Nanobody designs against a Ligilactobacillus DUF1828 protein

The target was a DUF1828 domain-containing protein from Ligilactobacillus.

Target sequence: MIYEREGDEIITGASDVLWDNITFVVIDDKMLSDDGYTYVNAGLNGVEERWNEETISEIVLKYGCKLHDRKIAHKIFGDNIEGATMAMIQAVTAVETYLYFMNATEGDK

Starting nanobody (VHH): QLQLVESGGGLVQAGGSMRLSCAASRNIIDLAVGWHRQAPGKQRELVAKIYKSRTFYADSVKGRFTISRDNTKNTVYLQMNSLKVEDTAVYYCAAFDREGSAGYWGQGTQVTVSS

The predicted pose of the binder on its target:
């Protein structure tokens, strides 16, 4: 089981860079969103200056997610919340890798 | 803009308790608010944060510290129990607005834990 649903919240078993559970909100049974948590978390951790809207949008698009108003979101196709949740976990994890670890590696890979 | 004022710091004996307050100059309901600390010679570290119904705690303070907020008073609290000498630091309140580009920081309040 990769998630539990409590009302409009999806609580995943995945962890962010701070070992906090990654959680999403369900919007109109049609979308999952991080509700801006990835962005505000970056702000409190002092890496918000690396948040480039174009770059973050390119990252999340690779997983079928979109960026709007600093919120990462994915459509729920039919009733496939599990698929949307997997995509969102991948997108959030990739964004955090970029924000927190981009400059830890010598040279481009 | 947003001003943050910390209060409640001071001297306390190990094993004691203390509550810090962070008063904001405006509504905090949509803000992510965190408590950071910086001990002498160390880097600033995030200790606890609250955003909407979500809270986070650094491992070093789990079970001892509790973050909470009162939206009617625009204030965030850090309840610190079972204090240890290694908790000695300047504690900073910080807030980050999802719709803004900048964080806001208070001036800090000194917490000193004596053995």
């Amino acid at each position: 089981m990769i998630y539990e649903r409590e009302g409009d919240e999806i609580i995943t078993g995945a962890s962010d860079v701070l070992w906090d559970n990654i959680t999403f909100v369900v919007i109109d049974d049609k979308m999952l969103s991080d509700d801006g948590y990835t962005y505000v978390n970056a702000g409190l951790n002092g890496v918000e200056e690396r948040w480039n809207e174009e770059t973050i949008s390119e990252i999340v698009l690779k997983y079928g997610c979109k960026l709007h108003d600093r919120k990462i979101a994915h459509k729920i196709f039919g009733d496939n919340i599990e698929g949307a949740t997997m995509a969102m976990i991948q997108a959030v994890t990739a964004v955090e890798t970029y924000l927190y670890f981009m400059n830890a590696t010598e040279g481009d890979k | 803009q947003l001003q943050l004022v910390e209060s409640g710091g001071g001297l306390v004996q190990a094993g004691g308790s203390m509550r810090l307050s962070c008063a904001a100059s405006r509504n905090i309901i949509d803000l992510a608010v965190g408590w950071h600390r910086q001990a002498p010679g160390k880097q600033r570290e995030l200790v606890a944060k609250i955003y909407k119904s979500r809270t986070f705690y650094a491992d070093s303070v789990k079970g001892r510290f509790t973050i909470s907020r009162d939206n009617t008073k625009n204030t965030v609290y850090l309840q610190m129990n079972s204090l240890k000498v290694e908790d000695t630091a300047v504690y900073y309140c910080a807030a980050f607005d999802r719709e803004g580009s900048a964080g806001y920081w208070g001036q800090g309040t000194q917490v000193t834990v004596s053995s």

Nothing was measured experimentally; all structures and effects on binding were computed predictions.

The first design combined Tyr51Asn and Arg54Lys in the binder's CDR2 and was predicted to diminish binding sharply. Tyr51 had rested against the target's Tyr37 and Val40 and hydrogen-bonded to its Asp35 backbone, while Arg54 had formed a salt bridge with target Asp20. No reliable bound structure emerged, so neither swap could be singled out. The starting nanobody remained the incumbent, the best design so far.

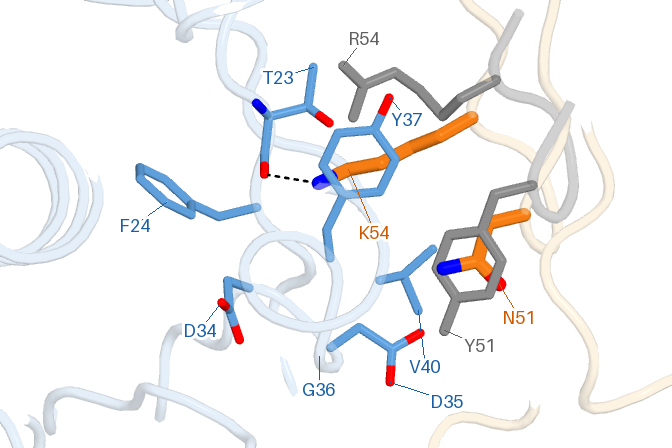
Tyr51Asn and Arg54Lys, with old side chains in gray, new ones in orange and target residues, including Thr23, Asp35, Tyr37 and Val40, in blue. These views use one predicted model apiece and draw its polar contacts as dashes; the text follows the consensus of the predictions, so the two can differ.

Arg98Tyr, in CDR3, was predicted to boost binding. The arginine had touched target Val40 but held its positive charge near target Lys71. Tyrosine instead hydrogen-bonded to that lysine and to the target's Asp69 backbone, and lay against its Gly36, Tyr39, Val40 and Arg70. Relief of charge repulsion and broader packing probably both helped. This design became the incumbent.

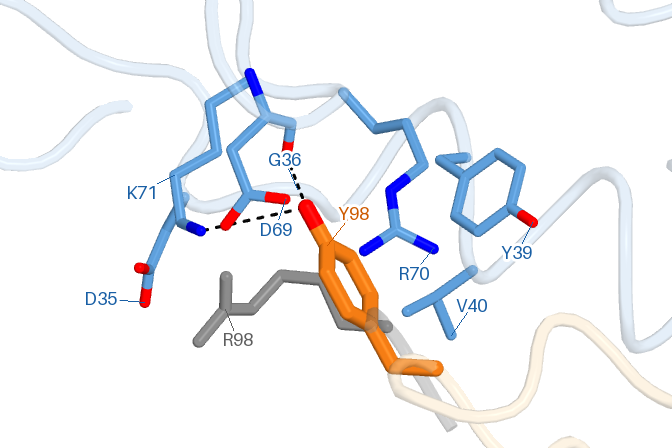
Arg98Tyr beside target Tyr39, Val40, Asp69, Arg70 and Lys71.

Pairing Phe96His with Tyr98Phe in CDR3 greatly diminished predicted binding. Phe96 had covered a helical patch of the target made of Tyr39, Val40, Gly43, Leu44 and Glu48. Histidine offered a smaller, more polar ring there, while Phe98 lacked tyrosine's hydrogen-bonding hydroxyl. Either could have mattered, but the complex was too uncertain to interpret.

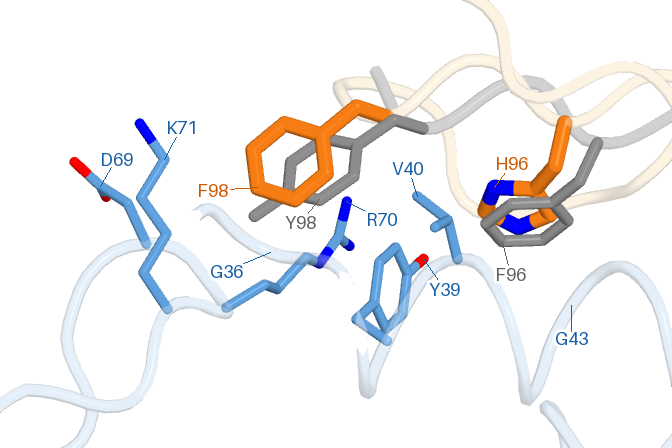
Phe96His and Tyr98Phe with target Tyr39, Val40, Gly43 and Lys71.

Phe96Arg alone was also predicted to diminish binding severely. It put a flexible, charged side chain where a nonpolar ring had met the target helix, and the binder could no longer be placed with confidence. The patch seemed to need that ring more than a possible charge partner for target Glu48.

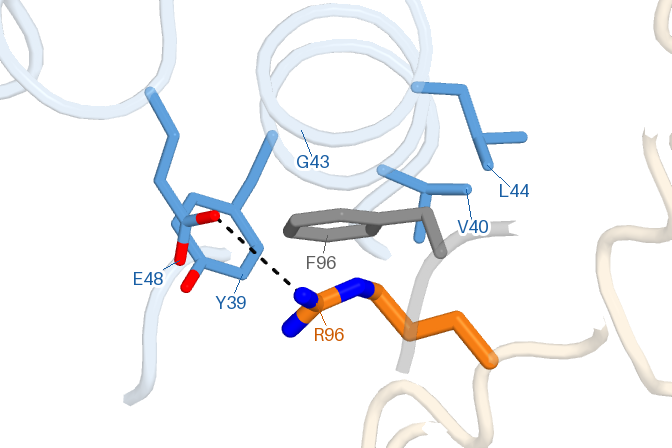
Phe96Arg near target Tyr39, Val40, Leu44 and Glu48.

With Tyr51Glu, predicted binding diminished. Glutamate still touched target Tyr37 and Val40, but the hydrogen bond from the binder's backbone to Tyr37 disappeared, as did the contact between binder Arg54 and target Thr23. A carboxylate was probably a poorer cover than a ring for this largely nonpolar surface.

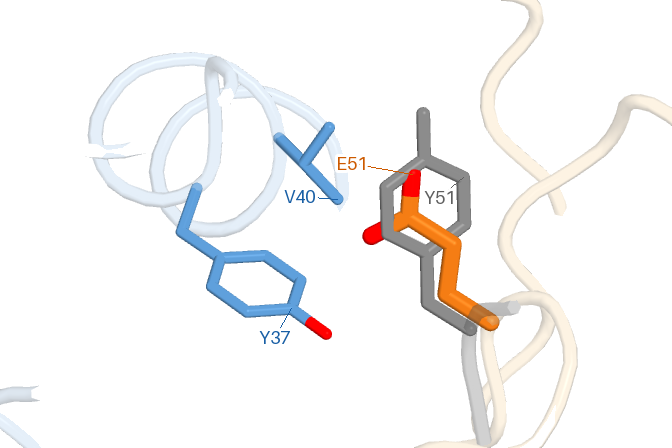
Tyr51Glu next to target Tyr37 and Val40.

Tyr51Ile, at the same binder position, was predicted to diminish binding steeply. No dependable structure showed what replaced the ring's contacts with target Tyr37 and Val40. Hydrophobicity alone was apparently insufficient, although the contacts did not explain why isoleucine fared worse than glutamate.

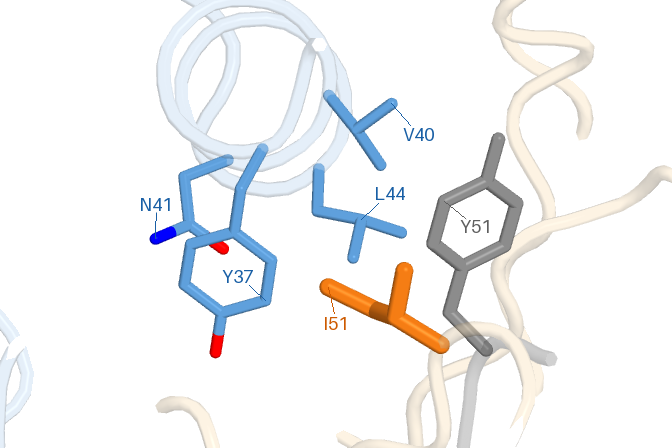
Tyr51Ile with target Tyr37, Val40, Asn41 and Leu44.

The next design carried Arg54Gln, Phe96Met and Tyr98Asp, which together were predicted to diminish binding greatly. They removed the charge that had paired with target Asp20 and both CDR3 rings lying on target Tyr39 and Val40. Without a credible bound arrangement, the loss could not be divided among them.

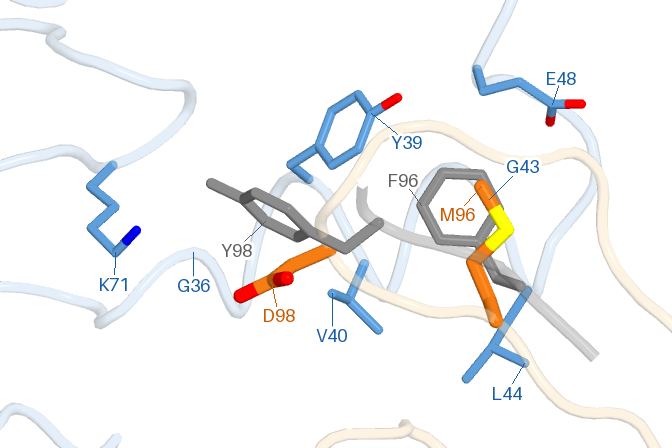
Phe96Met and Tyr98Asp among target Tyr39, Val40, Leu44 and Lys71.

Ala32Leu in CDR1, together with Tyr51Trp and Ser53Thr in CDR2, was predicted to boost binding greatly. Ala32 had reached only target Leu44, whereas the longer leucine also met Val40 and Asn41. Trp51 kept the packing against target Tyr37 and Val40 and hydrogen-bonded to the Asp35 backbone. Thr53 bonded to target Glu9, where serine had lacked a steady partner. The salt bridge to target Asp20 also passed from binder Arg54 to Lys49. Fuller coverage of the helix plausibly helped, though the gain belonged to the swaps as a group, and all three entered the incumbent alongside Tyr98.

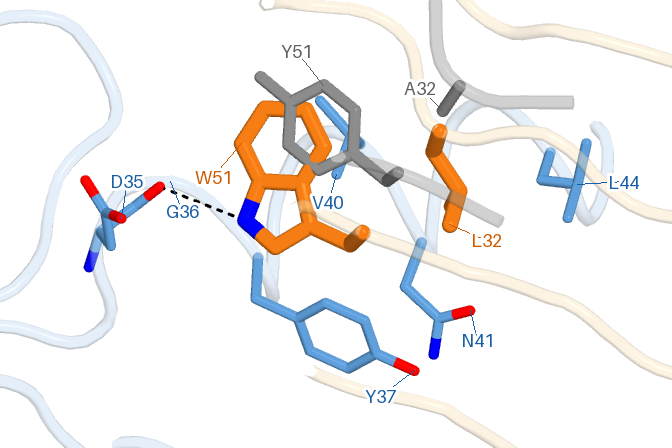
Ala32Leu and Tyr51Trp with target Asp35, Tyr37, Val40, Asn41 and Leu44.

Lys52Arg with Phe96Asn strongly diminished predicted binding. In CDR2, Arg52 preserved the salt bridge to target Asp35. Asn96 touched target Gly43 and bonded to the Val40 backbone but gave up the ring's packing on Tyr39, Val40 and Glu48. Binder Tyr98 also lost packing against target Tyr39 and Arg70. The missing ring was the likelier cause, though it was not tested separately here.

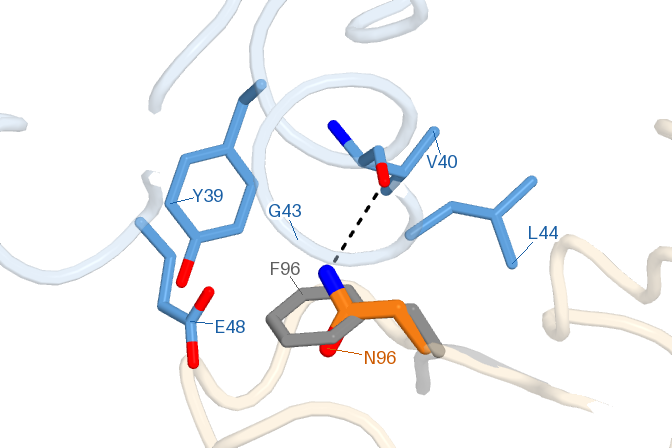
Phe96Asn beside target Tyr39, Val40, Gly43 and Glu48.

Thr53Phe and Phe96Thr were jointly predicted to diminish binding by a wide margin. One removed the hydroxyl that had bonded to target Glu9, and the other left a short, branched side chain in place of the ring on the target helix. The modelled complex was too doubtful to reveal new contacts.

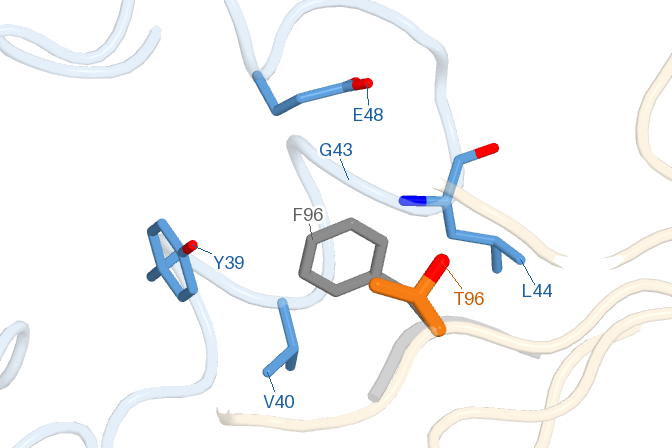
Phe96Thr near target Tyr39, Val40, Gly43 and Leu44.

Phe56Arg in CDR2 plus Tyr98Trp left predicted binding about the same. Arg56 traded a contact with target Asp20 for hydrogen bonds to target Thr23 and the Asn21 backbone. Trp98 covered much the same surface as tyrosine without bonding to the target's Asp69 backbone, and binder Thr53 lost its bond to target Glu9. Position 98 seemed to tolerate another large ring, although opposing effects may have cancelled. The incumbent was kept.

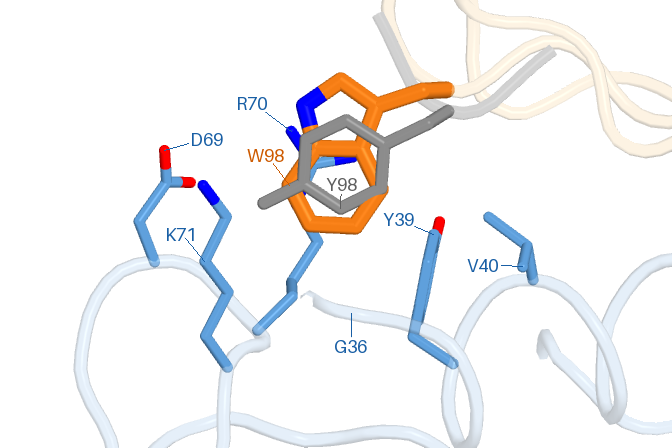
Tyr98Trp with target Tyr39, Asp69, Arg70 and Lys71.

For Phe56Tyr with Ser101Gly, the prediction was a boost in binding. Tyr56 kept the contact with target Asp20 and also reached target Tyr37. In CDR3, Gly101 gave up serine's hydrogen bonds to target Tyr39 and Arg70 and only grazed Tyr39. Binder Arg54 shifted its hydrogen bond from target Asn21 to Thr23, while binder Lys52 lost its salt bridge to target Asp35. The added ring contact may have helped, but these mixed changes did not fully explain the gain. Both swaps joined the incumbent.

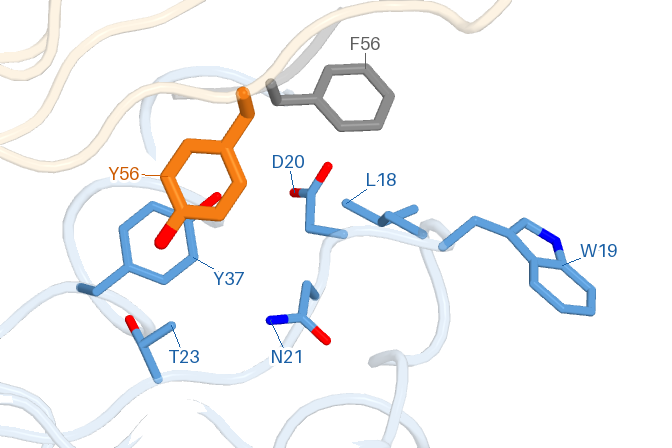
Phe56Tyr beside target Leu18, Asp20, Thr23 and Tyr37.

Restoring starting residues through Leu32Ala, Trp51Tyr and Tyr56Phe was predicted to diminish binding. Ala32 no longer reached target Val40 or Asn41, Tyr51 lacked the bond to the target's Asp35 backbone, and Phe56 touched target Leu18 instead of Tyr37. Binder Lys49 also lost its links to target Asp20 and Tyr37. Thinner coverage of the helix probably outweighed the contacts regained elsewhere.

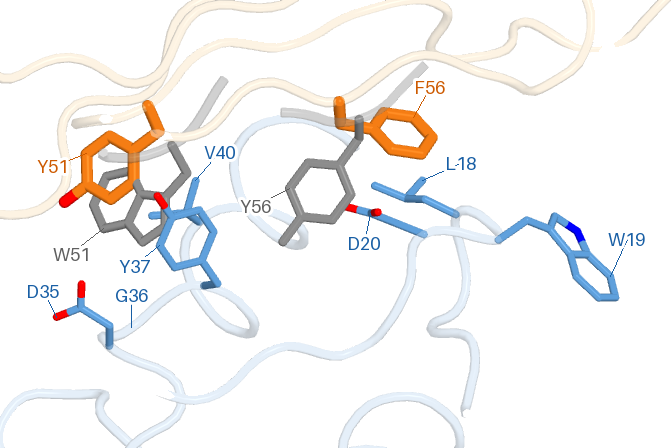
Trp51Tyr and Tyr56Phe with target Leu18, Asp20, Asp35, Tyr37 and Val40.

Phe96Trp diminished predicted binding. Tryptophan touched the same target residues as phenylalanine, namely Tyr39, Val40, Gly43 and Glu48. Elsewhere, binder Tyr56 lost target Tyr37, while binder Lys52 and Arg54 regained polar contacts. These changes offered no clear explanation, though the bulkier ring may have fitted the helix less well.

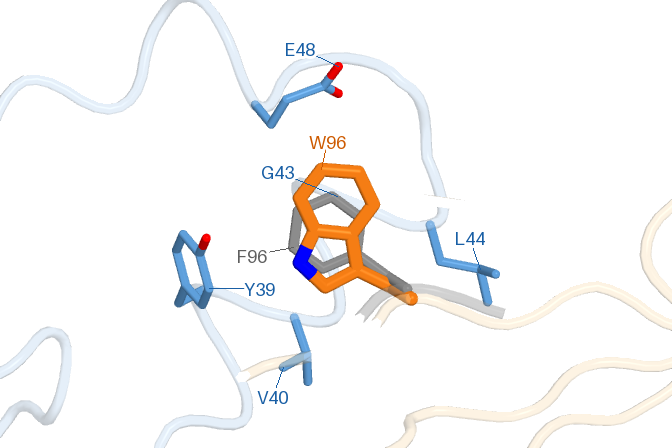
Phe96Trp against target Tyr39, Val40, Gly43 and Glu48.

On its own, Trp51Tyr was predicted to diminish binding. Tyrosine kept both the packing on target Tyr37 and Val40 and the bond to the Asp35 backbone, so tryptophan's advantage may have come from its broader ring. The salt bridge from binder Lys52 to target Asp35 returned without making up the difference.

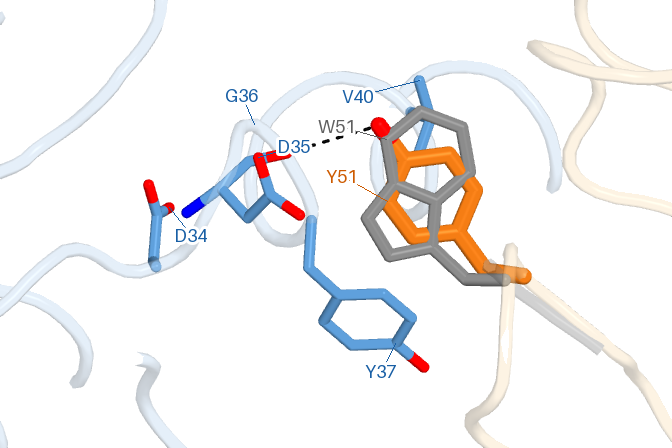
Trp51Tyr next to target Asp35, Tyr37 and Val40.

A design with Leu32Phe, Trp51Leu and Arg54Phe was predicted to diminish binding drastically. It enlarged the side chain facing target Val40, Asn41 and Leu44, removed the ring on target Tyr37, and took away the group that had hydrogen-bonded to target Thr23. No trustworthy complex was obtained to distinguish crowding from lost contacts, and the incumbent stayed.

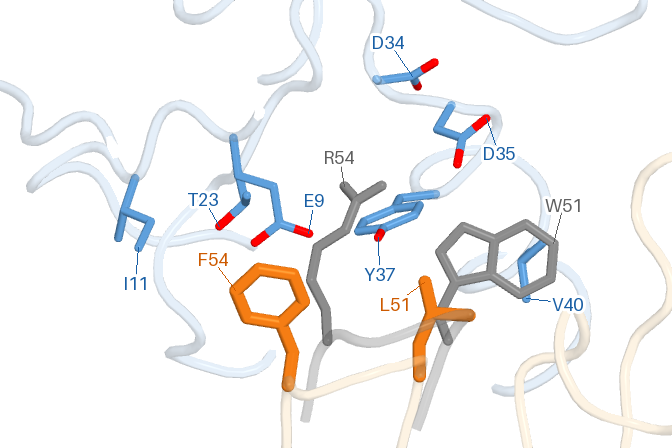
Trp51Leu and Arg54Phe among target Glu9, Thr23, Asp35, Tyr37 and Val40.

The best design overall carried Ala32Leu, Tyr51Trp, Ser53Thr, Phe56Tyr, Arg98Tyr and Ser101Gly. Together these were predicted to boost binding far beyond the starting nanobody, with a confidently modelled interface.

Final sequence: QLQLVESGGGLVQAGGSMRLSCAASRNIIDLLVGWHRQAPGKQRELVAKIWKTRTYYADSVKGRFTISRDNTKNTVYLQMNSLKVEDTAVYYCAAFDYEGGAGYWGQGTQVTVSS

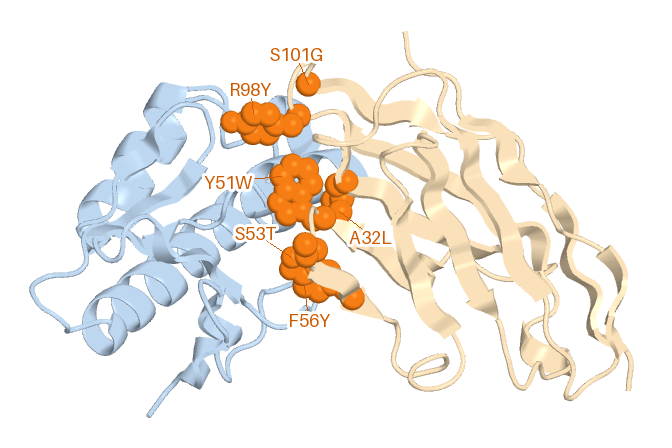
The final complex, with the target in pale blue, the binder in pale orange and side chains that differ from the start as orange spheres.

The predictions favored a binder that covered the target's helical face from Tyr37 to Glu48 with aromatic and nonpolar side chains. Single swaps gave the clearest preferences: tryptophan at binder position 51, phenylalanine at 96, and tyrosine rather than arginine at 98, beside target Lys71. Leu32 on the helix, Thr53 by target Glu9, Tyr56 by target Asp20 and Tyr37, and Gly101 were supported only in combinations. Binder Lys49 and Arg54 supplied polar contacts to target Asp20 and Thr23, respectively. The predictions argued against acidic or aliphatic residues at position 51 and against replacing Phe96, since every design that did so fared worse, even with a larger ring.